Target, a bacterial DUF721 domain-containing protein: MDKLSDFLNSSLNNKGLSGATGGAVVCFWADEWGKGRFKPISYFRGVLKVSVDSASAAQELQMESHKLIKHLNLIAAQNNGPKVREIRIVNIE

Starting nanobody, numbered sequentially along the chain: QVQLVESGGALVQPGGSLRLSCAASGFTSDDYAIRWYRQAPGKEREWVAGMFYVLGLTSYEDSVKGRFTISRDDARNTVYLQMNSLKPEDTAVYYCNVRLYRDYWGQGTQVTVSS

All structures and binding effects here are computed estimates, and it would take experiments to confirm them.

## Mutant 1: D30S and D103R

With D30S in CDR1 and D103R in CDR3, the binder is predicted to end up binding worse than the starting design. The pair removes two negative charges and adds a positive one. Neither design settles into a reliable pose, so no contacts explain the drop, and the starting sequence stays.

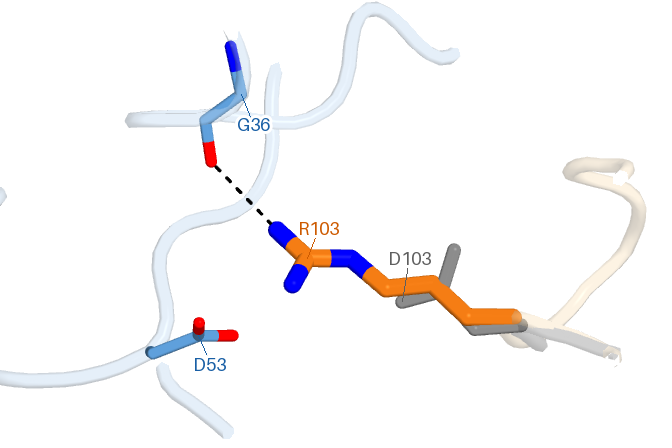
D103R near target Gly36 and Asp53, with the old binder laid onto the new pose; old side chains are gray, new ones orange and target residues blue. Throughout, dashed lines are the polar contacts of just the one model drawn; some don't hold up in repeat predictions, and the text doesn't count them.

## Mutant 2: F52L and L57I

The F52L and L57I variant is predicted to bind much like the starting design. Both CDR2 positions stay hydrophobic, with 52 losing its ring and 57 gaining a branch next to the backbone. The pose remains uncertain, and neither replacement is kept.

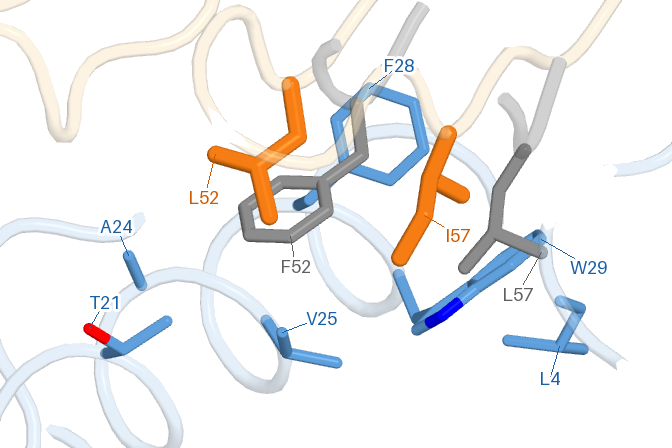
F52L and L57I with target Leu4, Thr21, Ala24, Val25, Phe28 and Trp29.

## Mutant 3: S59H

Predicted binding with S59H worsens. This puts an imidazole ring in place of a small hydroxyl side chain in CDR2, but without a dependable pose for either version, I can't say what it meets. Ser59 stays.

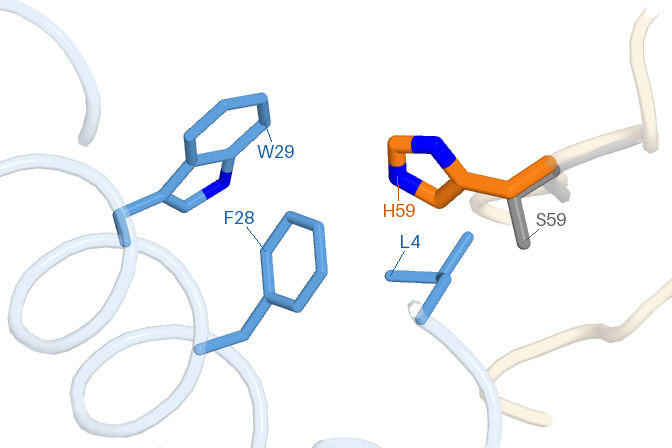
S59H near target Leu4, Phe28 and Trp29, with the old binder laid onto the new pose.

## Mutant 4: L55F and S59G

Per the model, L55F with S59G probably impairs recognition of the target. One CDR2 position gains an aromatic ring while the other loses its side chain. There is still no trustworthy pose to show which matters, and the starting design remains the best so far.

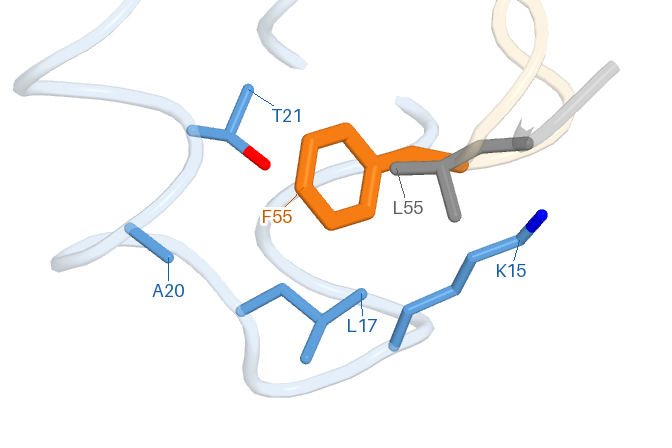
L55F near target Lys15, Leu17, Ala20 and Thr21, with the old binder laid onto the new pose.

## Mutant 5: F52L and R99V

The model suggests that F52L with R99V leaves affinity higher than before. A defined pose now appears. Binder Leu52 lies against Ala24, Val25 and Phe28, a nonpolar patch on a target helix that suits an aliphatic side chain. In CDR3, Val99 just grazes Ile41 on a target strand.

F52L made no apparent difference alongside L57I, so removing the long, charged Arg99 may be important, or Ile57 may have masked a benefit. Neither replacement is tested alone, and both go into the best design so far.

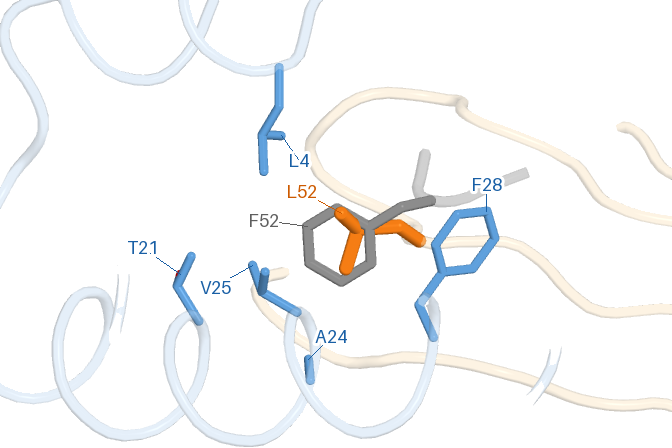
F52L with target Leu4, Thr21, Ala24, Val25 and Phe28.

## Mutant 6: L57Y and S59W

The L57Y and S59W variant is expected to bind far worse than the best design so far. Before the change, binder Leu57 rests on target Phe28, and binder Ser59 touches Phe28 and Glu32. Afterward, the model can no longer place the nanobody reliably. Two large aromatics may be too much to fit around the same target ring, and both are dropped.

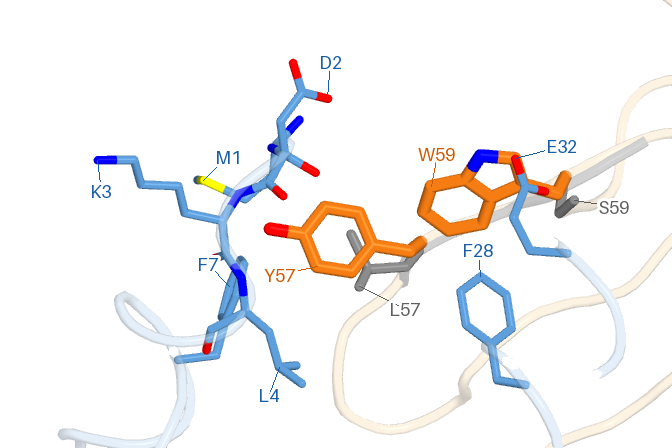
L57Y and S59W laid onto the earlier pose, near target Leu4, Phe7, Phe28 and Glu32.

## Mutant 7: Y101R and R102G

As for Y101R with R102G, the binder ends up with about the same predicted binding. Neither original CDR3 residue holds a steady contact with the target. Arg101 finds none either, and Gly102 only brushes target Ile41. This part of the loop seems to contribute little directly, and the pair is not kept.

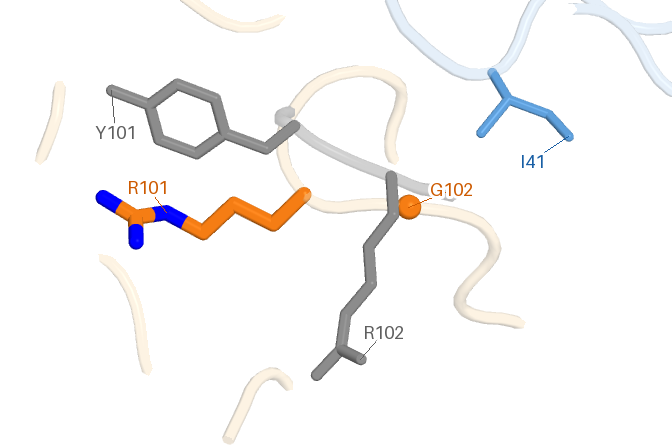
Y101R and R102G near target Ile41, with the old binder laid onto the new pose.

## Mutant 8: A33I

The A33I variant is predicted to be a much stronger binder than the best design so far. Ala33 in CDR1 makes no lasting contact, whereas Ile33 reaches target Cys27 and Phe28, on the same helix that binder Leu52 touches. The larger hydrophobic side chain probably fills space that a methyl group leaves empty. As the only replacement here, A33I gets the credit and is carried forward.

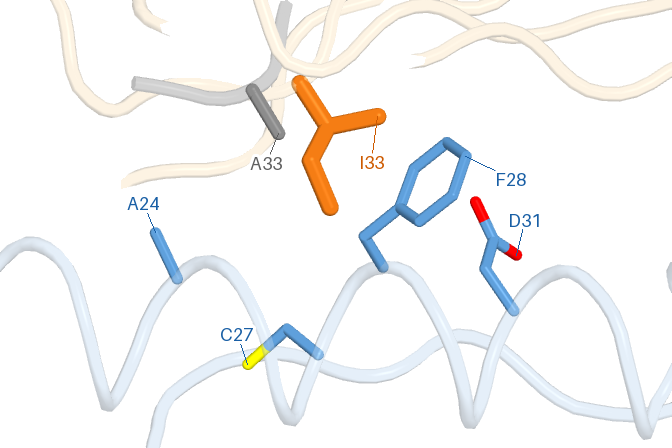
A33I with target Ala24, Cys27, Phe28 and Asp31.

## Mutant 9: D30S and I33D

Computed binding with D30S and I33D worsens sharply. Binder Asp30 has no steady contact to lose, but Ile33 sits against target Cys27 and Phe28, and the mutant has no reliable pose. I suspect Asp33, since burying a carboxylate against nonpolar residues is costly and the target's own Asp31 is nearby. D30S also appeared in an earlier setback, though, so it can't be cleared. Both are discarded.

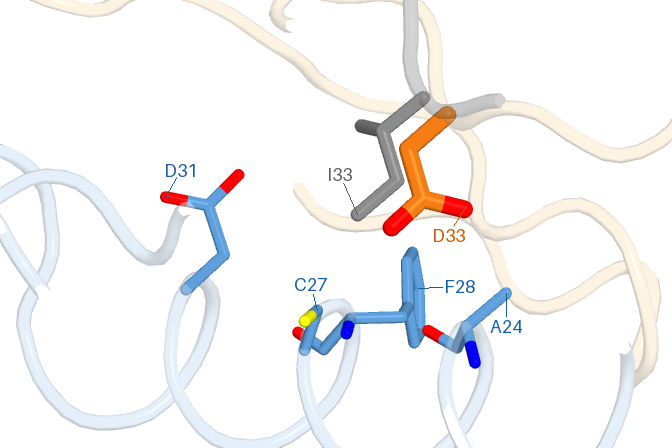
I33D laid onto the earlier pose, near target Ala24, Cys27, Phe28 and Asp31.

## Mutant 10: L57P

Per the model, L57P probably impairs recognition of the target severely. The contacts don't explain this. Like Leu57, Pro57 touches target Phe7 and Phe28, and it adds Leu8. Binder Ser59 also gains a hydrogen bond to target Glu32, and binder Trp105 meets target Lys39.

Proline restricts the backbone and has no amide hydrogen, so it may strain CDR2. More contacts need not mean a better design, and Leu57 stays.

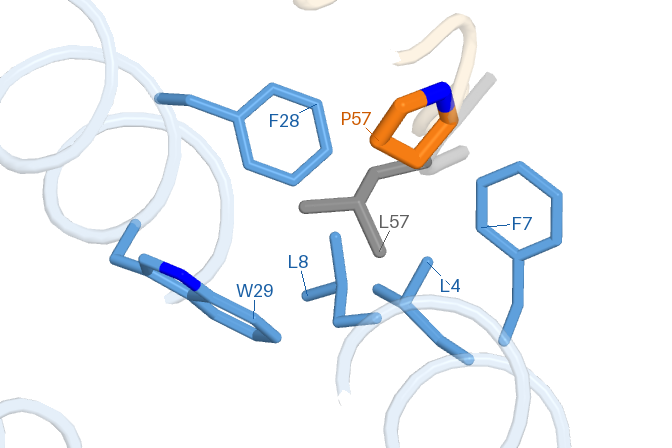
L57P with target Leu4, Phe7, Leu8, Phe28 and Trp29.

## Mutant 11: I33V and G50D

The model suggests that I33V with G50D leaves affinity far lower than before. The pose in which binder Ile33 covers target Cys27 and Phe28, and binder Gly50 skims Phe28, gives way to an uncertain one. Valine trims just one carbon, while Asp50 puts a charge beside an aromatic ring where there was no side chain at all. G50D looks the likelier cause, but the pair can't prove it, and neither is kept.

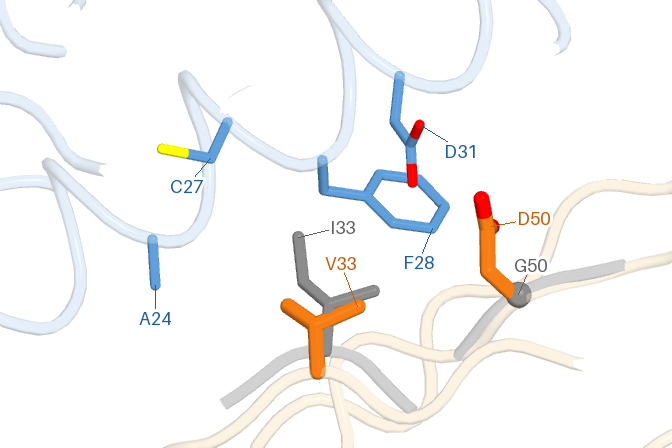
I33V and G50D laid onto the earlier pose, near target Ala24, Cys27, Phe28 and Asp31.

## Mutant 12: L55H and L57I

The L55H and L57I variant probably binds much worse, by the model's estimate. In the best design so far, binder Leu55 touches target Phe7 and Thr21, and Leu57 bridges Phe7 and Phe28. The mutant has no convincing pose. Histidine may be too polar for this surface, or isoleucine's branching may fit it poorly. Both leucines stay.

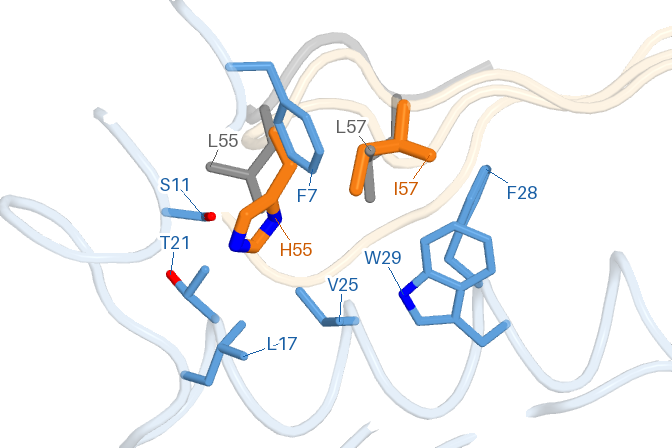
L55H and L57I laid onto the earlier pose, near target Phe7, Thr21, Val25 and Phe28.

## Mutant 13: G50L and L57F

With G50L and L57F, the binder ends up far weaker in the prediction. Binder Gly50 and Leu57 both border target Phe28, and enlarging them together leaves no dependable pose. Both new side chains are hydrophobic, so crowding is a more plausible cause than polarity. Extra bulk paid off at position 33, but there seems to be little spare room here, and the pair is rejected.

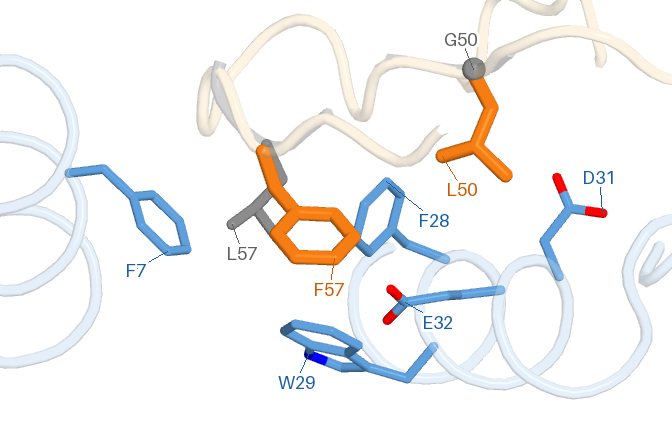
G50L and L57F laid onto the earlier pose, near target Phe7, Phe28, Trp29, Asp31 and Glu32.

## Mutant 14: D31E and D103S

The D31E and D103S variant is modelled as a weaker binder than the best design so far. Binder Asp31 only grazes target Ala20, Thr21 and Ala24, while the longer Glu31 leans on Ala20 and hydrogen-bonds to Thr21.

CDR3 gives up more. Binder Asp103 forms a salt bridge with target Lys39, touches Ile92 and makes a backbone hydrogen bond with Glu93, whereas Ser103 keeps only faint contact with the last two. Elsewhere, binder Trp105 picks up Lys39 and Leu55 loses target Phe7. The missing salt bridge plausibly outweighs the gains, and neither replacement is kept.

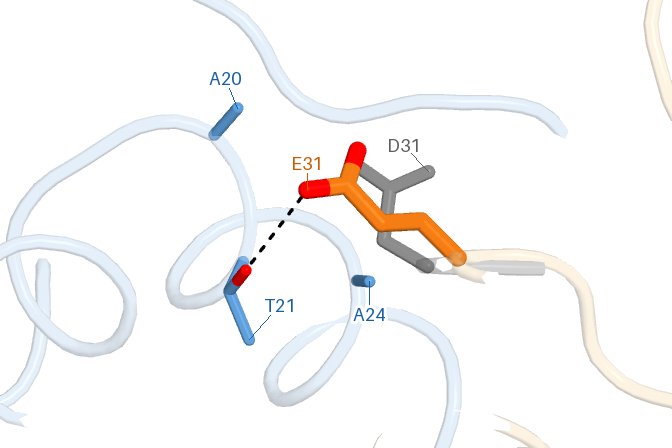
D31E with target Ala20, Thr21 and Ala24.

## Mutant 15: I33T and L52Y

Predicted binding with I33T and L52Y holds. Binder Thr33 gives up target Cys27, keeps Phe28 and hydrogen-bonds to the backbone of Ala24. Binder Tyr52 covers Ala24, Val25 and Phe28, as leucine did.

The pose shifts, bringing binder Trp47 onto target Asp31, moving Val99 from Lys39 to Cys27 and placing Trp105 on Lys39. The helix can evidently accommodate a small polar residue and an aromatic in this combination, but with no gain, Ile33 and Leu52 stay.

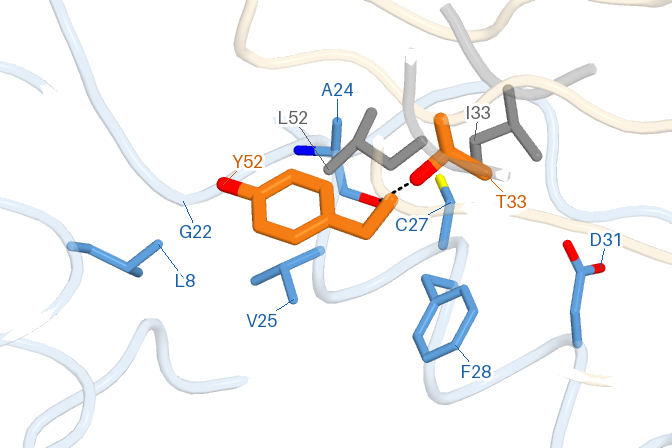
I33T and L52Y with target Ala24, Val25, Cys27, Phe28 and Asp31.

## Mutant 16: S59H and Y101D

Per the model, S59H with Y101D probably enhances recognition of the target. Binder His59 keeps serine's contacts with target Phe28 and Glu32 and extends to target Asp31, forming a hydrogen bond. Imidazole suits this boundary between aromatic and acidic residues because it can both pack and donate a hydrogen bond. Binder Asp101 lightly touches target Ile92, where Tyr101 had no steady partner. Binder Ile33, Arg35 and Val99 also gain contacts with target Asp31, Lys39 and Ile92, respectively.

S59H alone was unfavorable in the starting design, so it may depend on the intervening replacements, or Asp101 may be supplying the benefit. Both are kept.

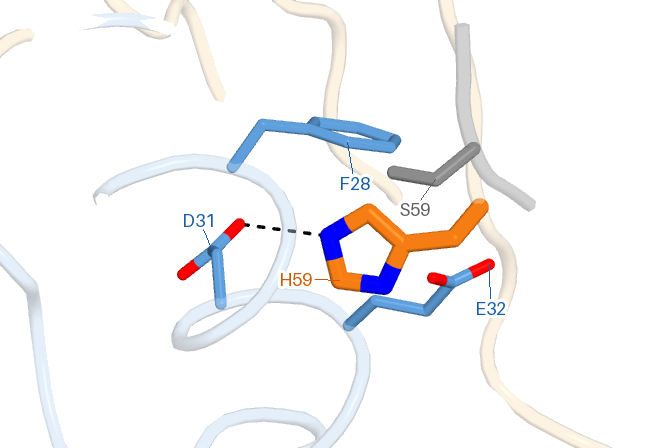
S59H with target Phe28, Asp31 and Glu32.

## What the predictions favor

The best design overall carries A33I, F52L, S59H, R99V and Y101D. It is predicted to bind far better than the start, with a confidently modelled interface.

Final sequence: QVQLVESGGALVQPGGSLRLSCAASGFTSDDYIIRWYRQAPGKEREWVAGMLYVLGLTHYEDSVKGRFTISRDDARNTVYLQMNSLKPEDTAVYYCNVVLDRDYWGQGTQVTVSS

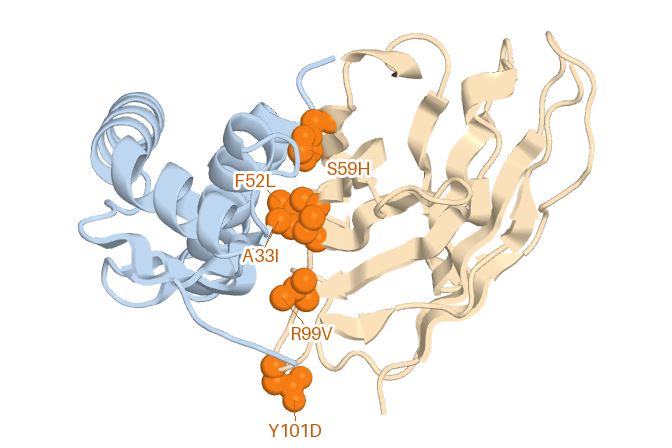
The final complex, with the target pale blue, the binder pale orange and side chains that differ from the start as orange spheres.

The predictions favor medium-sized hydrophobic side chains around target Phe28. Binder Ile33, Leu52 and Leu57 all touch it, while Leu55 and Leu57 extend the patch to target Phe7 and Leu4. Ile33 has the clearest individual support, although Thr33 with Tyr52 is tolerated.

Around that patch, the target's charges call for complementary partners. Binder Arg35 forms a salt bridge with target Asp31 and hydrogen-bonds to the Pro40 backbone, and His59 hydrogen-bonds to the same aspartate. Binder Asp103 pairs with target Lys39, despite lying close to the like-charged Asp53. Nonpolar and aromatic side chains complete the site, with binder Val99 on target Lys39, Ile41 and Ile92, framework Tyr37 on Lys39, and framework Trp47 on Lys35 and Gly36.

The predictions argue against proline at binder position 57. Less certainly, since these changes come in pairs, they also disfavor a negative charge at 33, any departure from glycine at 50, histidine at 55, large aromatics at 57, tryptophan at 59 and loss of the acid at 103.